# Designing a minibinder against a clostridial DUF3343 protein

The target is a DUF3343 domain-containing protein from Clostridia.

Target sequence: MNEMYIISFNSTHQAIKCDKLFGKNEMDYTVLPTPREITQSCGMSIAFAIEDIDNIKEIINQNQIEYKGIYKIYKQDGKKQVEEIN

Starting binder: QRLRRRFRDEELRQRFIREFKQRMNEQGFGPNEKKLDRMFDYFVLAFDDDDDDDDEEEFERVLDRFLAIFLRLAQ

In silico complex, binder last:
Amino acid sequence: MNEMYIISFNSTHQAIKCDKLFGKNEMDYTVLPTPREITQSCGMSIAFAIEDIDNIKEIINQNQIEYKGIYKIYKQDGKKQVEEIN
Amino acid sequence: QRLRRRFRDEELRQRFIREFKQRMNEQGFGPNEKKLDRMFDYFVLAFDDDDDDDDEEEFERVLDRFLAIFLRLAQ
């Protein structure tokens, strides 16, 4: 796998809320440690399939989830790159 | 040299999976780890830096973070 997409949060409560919502909707996702480059305020992020990004945004908006950002993580020349997408 | 890297990557994957499963068992959880390959791929992308001489400390730290998340969500 050459790239992954994650959503990061401003608090653990928002991350846990999102875990429950994504589970209820039977989405393909994984809760993972947040890279330090993004934030140190919440250690939980959620990896998801890029094909689900519009569905994820809809769920977040409908449930007023407060999140930090959505990021693409990949390596370029052996070095980690973290790119915010929207 | 490329062959050594391939063996290293495969050994690291098997080690990650084995050690995470062992820690889960020590906490009383079953062996249902559907997402272990995604977790390892993420570790490689986000935390495994070729320039880092302290790879063992980072490996252990990240493994503990994954376990802590799992335990938090199980409550």

Every structure and binding change here is predicted by computation, not measured.

## The aromatic residues at positions 42 and 66

Round 1. In the starting binder, our first reference, Y42 on helix 2 lies against the target's M4, L32, P33, P35 and I73 and hydrogen-bonds to the P33 backbone. How would Y to M at position 42 change engagement with the target?

Result: It greatly weakens predicted engagement. Methionine settles against target M1, M4 and T30, and probably suffers from having neither a broad ring nor a hydroxyl.

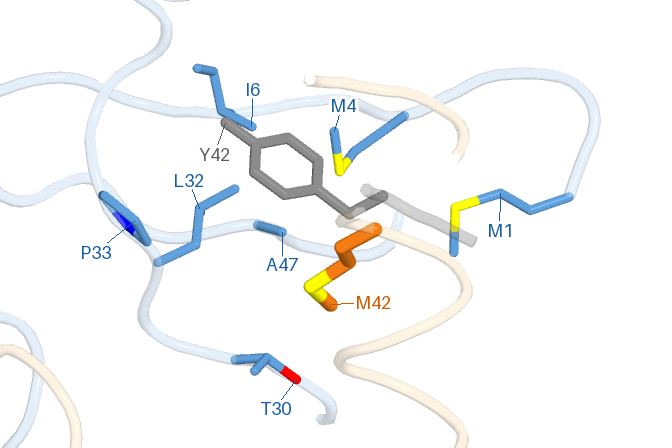
Y to M at position 42, old side chain gray and new orange, with target residues including M4, T30 and P33 in blue. Throughout, dashed lines are the polar contacts of just the one model drawn; some don't hold up in repeat predictions, and the text doesn't count them.

Round 2. Y to F at position 42 keeps the ring and drops the hydroxyl that bonds to target P33. Claim: this variant and the reference bind about equally. True or false?

Result: False; the variant is predicted to bind worse. Most packing survives, but the hydrogen bond and the contact with target I73 go. The loss is smaller than with methionine, suggesting that ring and hydroxyl both contribute.

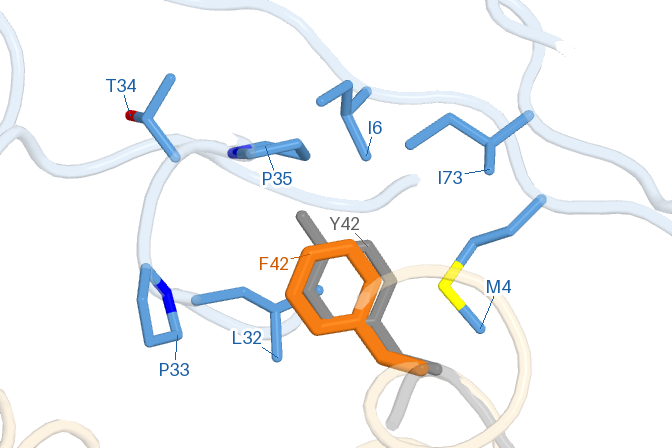
Y to F at position 42, beside target M4, L32, P33 and P35.

Round 3. Binder F66, on helix 3, rests on target L32 and P33. Would F to W at position 66 help or hurt the interaction?

Result: It helps greatly in the prediction, and this variant becomes the reference. Tryptophan keeps both contacts and adds a hydrogen bond to the backbone of target V31. Its ring NH, a donor phenylalanine lacks, likely explains the gain. Binder Y42 also resettles, reaching target M1, T30 and A47.

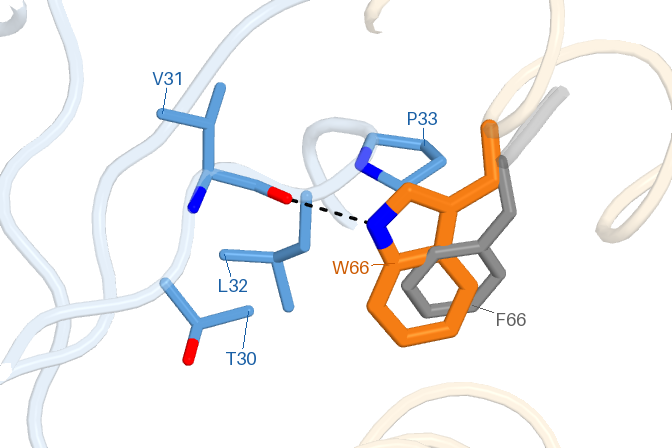
F to W at position 66, beside target V31, L32 and P33.

## The end of helix 2 and its loop

Round 4. Binder V44 grazes target K75, while D50 in the binder's loop forms a salt bridge with that lysine. Would adopting V to A at position 44 and D to P at position 50 improve our hit?

Result: Yes, a predicted improvement, and both mutations join the reference. The A44 backbone hydrogen-bonds to target K75, while P50 makes no lasting contact. A better helix former or a stiffer loop may outweigh the lost salt bridge, but neither mutation can be credited alone.

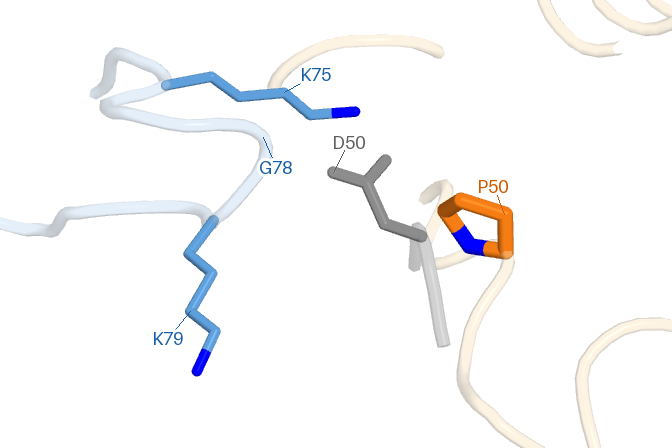
D to P at position 50, near target K75, G78 and K79.

Round 5. Binder L45 nestles against target M1, N2, E3, M4 and Y74. How would L to M at position 45 change engagement?

Result: It leaves modelled engagement about unchanged, so leucine stays. Methionine trades target E3 for I73 and K75, apparently an even exchange between similarly sized hydrophobic side chains.

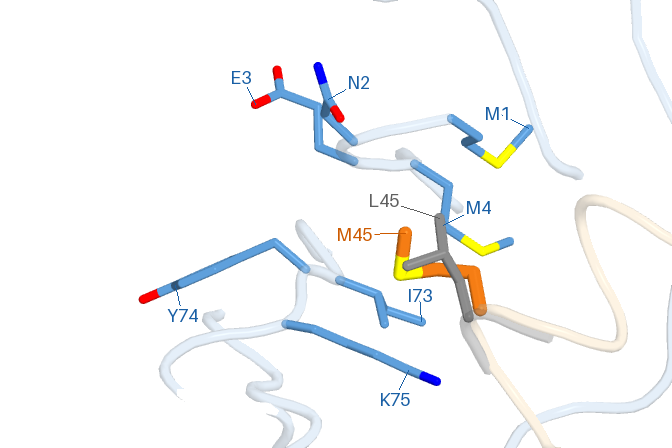
L to M at position 45, among target M1, M4, I73 and Y74.

## The helical scaffold and the face it presents

Round 6. Binder K34, on helix 2, has no persistent target contact. Claim: a variant with K to R at position 34 binds about as well as the reference. True or false?

Result: True, as predicted binding is similar; lysine stays. Arginine keeps the charge and likewise finds no partner, which probably explains the tie.

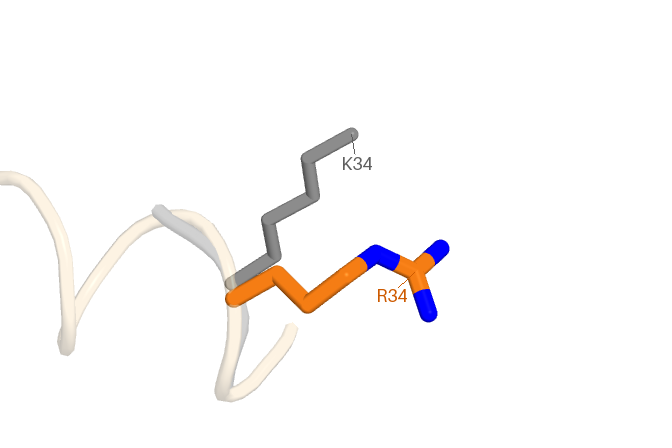
K to R at position 34, with no target residue nearby.

Round 7. Binder E10, on helix 1, sits off the interface, like K34. Would E to P at position 10, together with K to R at position 34, help or hurt?

Result: The pair hurts predicted binding badly, though neither new residue engages the target. Since arginine alone is neutral, suspicion falls on proline, which may disrupt helix 1.

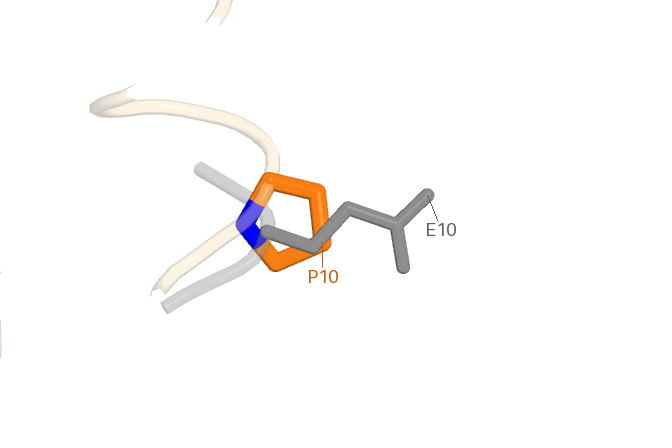
E to P at position 10, with no target residue nearby.

Round 8. Binder F20, on helix 1, makes no stable target contact, while W66 touches target V31, L32 and P33. Would adopting F to M at position 20 and W to F at position 66 improve our hit?

Result: No, a predicted setback. M20 stays off the interface, and F66 loses the hydrogen bond to target V31. That loss is a plausible cause, though this round cannot separate the mutations.

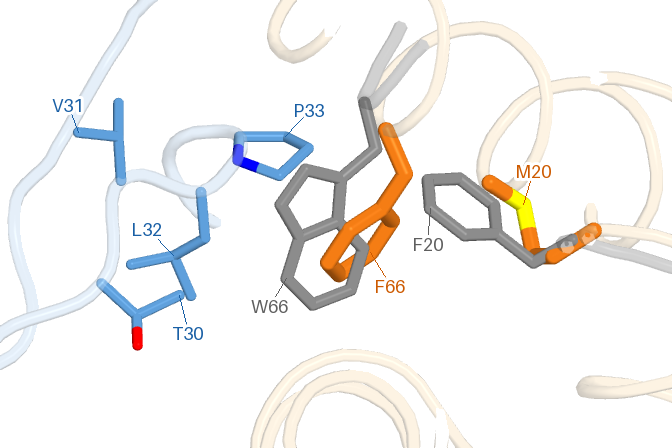
W to F at position 66 and F to M at position 20, with target V31, L32 and P33.

Round 9. Binder M39, on helix 2, only brushes target T30. How would M to S at position 39 change engagement?

Result: It sharply weakens computed engagement. Serine brushes the same residue, so direct contacts do not explain this. Binder positions 44, 45 and 46 lose contacts, hinting that methionine holds helix 2 in place.

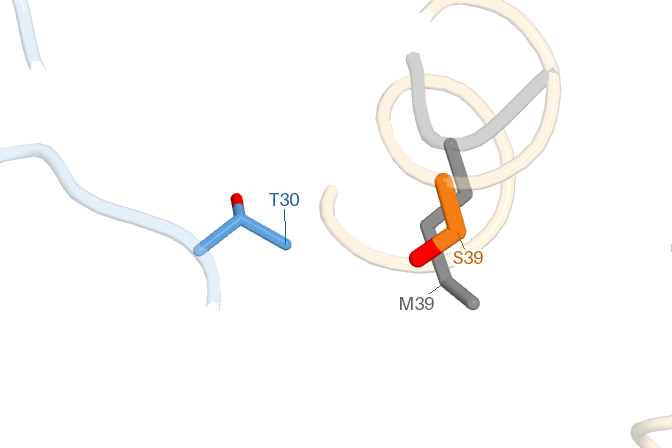
M to S at position 39, near target T30.

Round 10. Binder W66 covers target L32 and P33 and bonds to the V31 backbone. Claim: with W to F at position 66 alone, variant and reference bind about equally. True or false?

Result: False; the variant is expected to bind far worse. Local packing remains, but the hydrogen bond disappears and binder Y42 leaves target M1, T30 and A47. This mirrors round 3 and suggests that M20 somehow softens the loss in round 8.

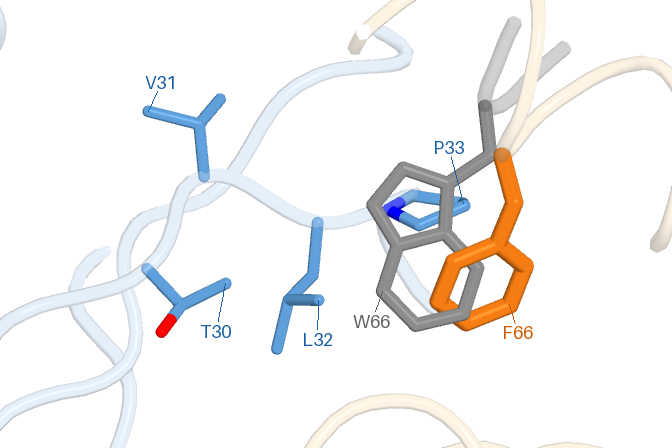
W to F at position 66, beside target V31, L32 and P33.

## Where helices 2 and 3 meet the target's loops

Round 11. Binder A46 touches target M4 and bonds through its backbone to target K80; E58, on binder helix 3, skims target R36. Would A to T at position 46 with E to A at position 58 help or hurt?

Result: They hurt the modelled interaction severely, and the binder shifts. T46 merely leans on target K80, and A58 has no steady partner. Branched threonine may fit this helical site poorly, but either mutation could be responsible.

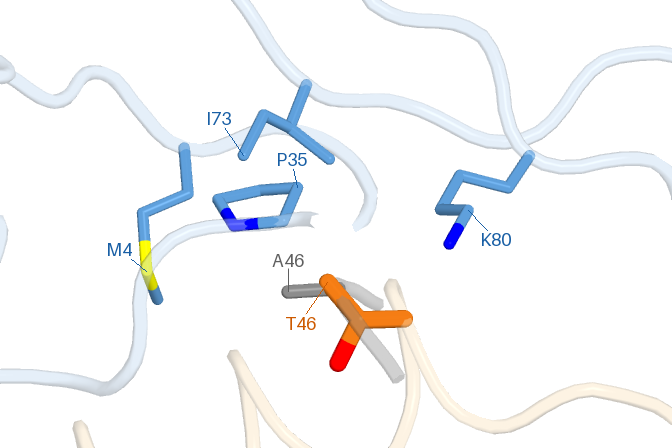
A to T at position 46, near target M4, P35, I73 and K80.

Round 12. Binder R65, on helix 3, lies against target P33. Would swapping the reference for a variant with R to E at position 65 improve our hit?

Result: No, the prediction is a lateral change, and arginine stays. Glutamate keeps that contact and adds a salt bridge to target R36, which may only repay the cost of shedding water.

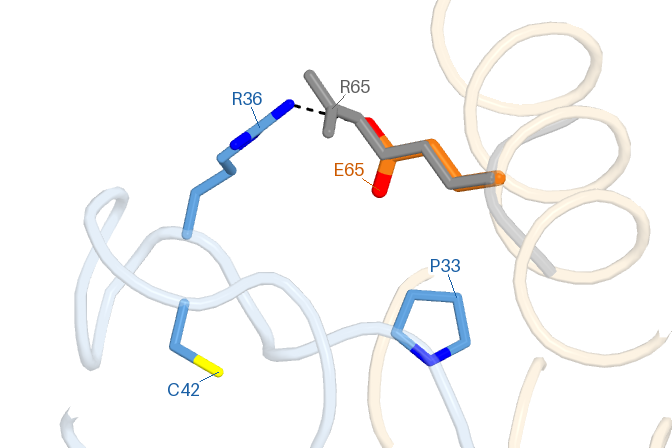
R to E at position 65, beside target P33 and R36.

Round 13. Binder R38 forms a salt bridge with target D28, and binder A46 meets target M4 and K80. How would R to H at position 38 with A to L at position 46 change engagement?

Result: They weaken predicted engagement. Histidine loses the bridge and hardly reaches target M1, while leucine adds contacts with target L32, P35 and I73. The bridge is a tempting explanation, but the two effects are entangled.

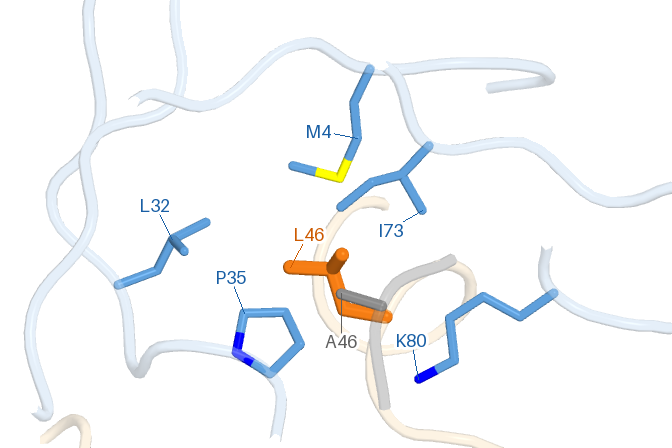
A to L at position 46, among target M4, L32, P35 and I73.

Round 14. Now take A to L at position 46 alone, replacing the alanine beside target M4 and K80. Claim: variant and reference bind about equally. True or false?

Result: False; computed binding is worse, even with binder R38 intact. Leucine makes the same added contacts, and binder L45 again loses target N2. The extra bulk may nudge helix 2 from its preferred seat.

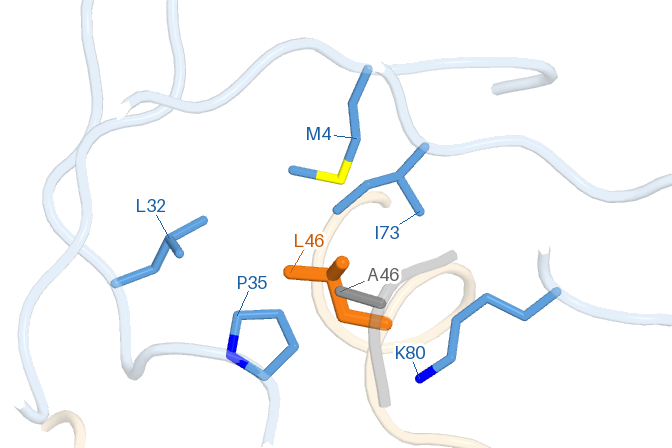
A to L at position 46, with target M4, L32, P35, I73 and K80.

Round 15. Binder A46 meets target M4 and K80, and its neighbor F47 covers target L32, P33 and P35. Would A to W at position 46 with F to L at position 47 help or hurt?

Result: They hurt greatly in the prediction. W46 lies along target P33, T34 and P35, while L47 only grazes target K80. Tryptophan seems to take over phenylalanine's patch without replacing its contribution, though the blame cannot be divided.

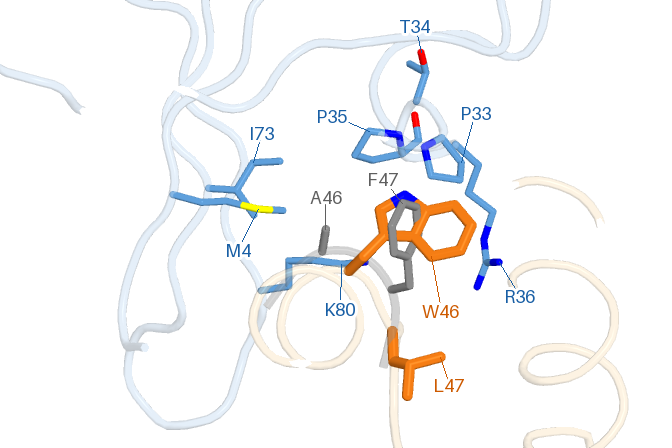
A to W at position 46 and F to L at position 47, near target P33, P35 and K80.

Round 16. Binder L45 touches the target's N-terminal residues and Y74, while binder W66 meets target V31, L32 and P33. Would adopting L to W at position 45 and W to V at position 66 improve our hit?

Result: No, a large predicted setback, with the binder repositioned. W45 reaches target P35, K80 and V82 and bonds to the Y74 backbone, but V66 retains only target P33. Losing W66 could suffice, given round 10, so the effect of W45 is unclear.

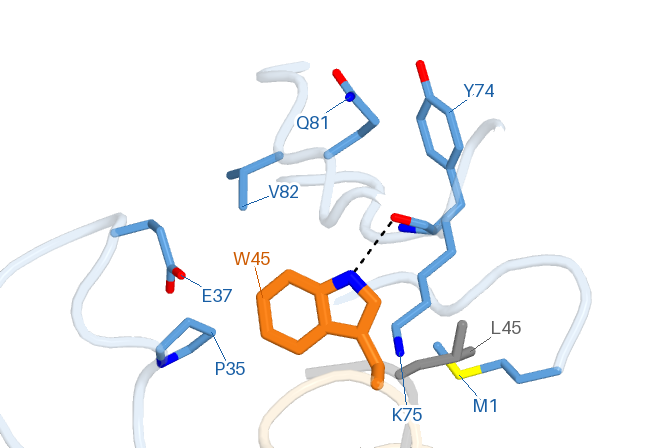
L to W at position 45, near target M1, P35, Y74 and V82.

Round 17. Binder F47 covers target L32, P33 and P35, and I69 on binder helix 3 presses against target V31, L32, P33 and M44. How would F to E at position 47 with I to E at position 69 change engagement?

Result: They greatly weaken predicted engagement, and the binder moves. The E47 backbone bonds to target K75 and E69 pairs with target R36, but both positions lose their packing. Charges probably suit this hydrophobic patch poorly.

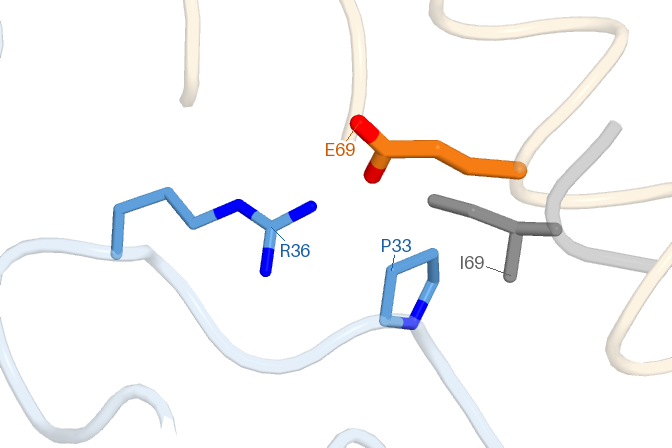
I to E at position 69, near target P33 and R36, with the old binder laid onto the new pose.

## The whole interface

The best design is the reference from round 4, predicted to bind far better than the start, with a confidently modelled interface. It carries V to A at position 44, D to P at position 50 and F to W at position 66.

Final binder: QRLRRRFRDEELRQRFIREFKQRMNEQGFGPNEKKLDRMFDYFALAFDDPDDDDDEEEFERVLDRWLAIFLRLAQ

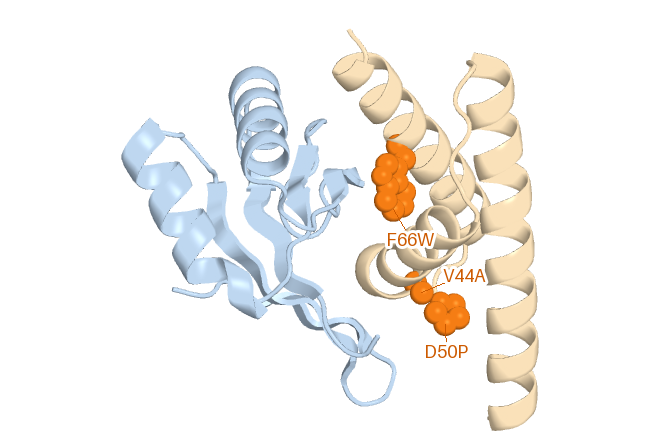
The final complex, target pale blue and binder pale orange, with the mutated side chains A44, P50 and W66 as orange spheres.

The predictions favor hydrophobic cover over the target's V31, L32 and P33, supplied by binder F47, I69 and especially W66, which also donates a hydrogen bond to the target backbone. Around target M1 and M4, they favor tyrosine at binder position 42, leucine or methionine at 45, and small alanine at 46. Binder A44 and P50 are favored as a pair, in a stretch whose backbone bonds to target K75 and K80.

They also favor preserving the binder's scaffold by keeping M39 and, probably, avoiding proline at position 10. They argue against bulk at 46 and paired negative charges at 47 and 69. Added contacts alone are an unreliable guide: a new salt bridge at 65 leaves predicted binding level, and extra packing at 46 comes with a loss.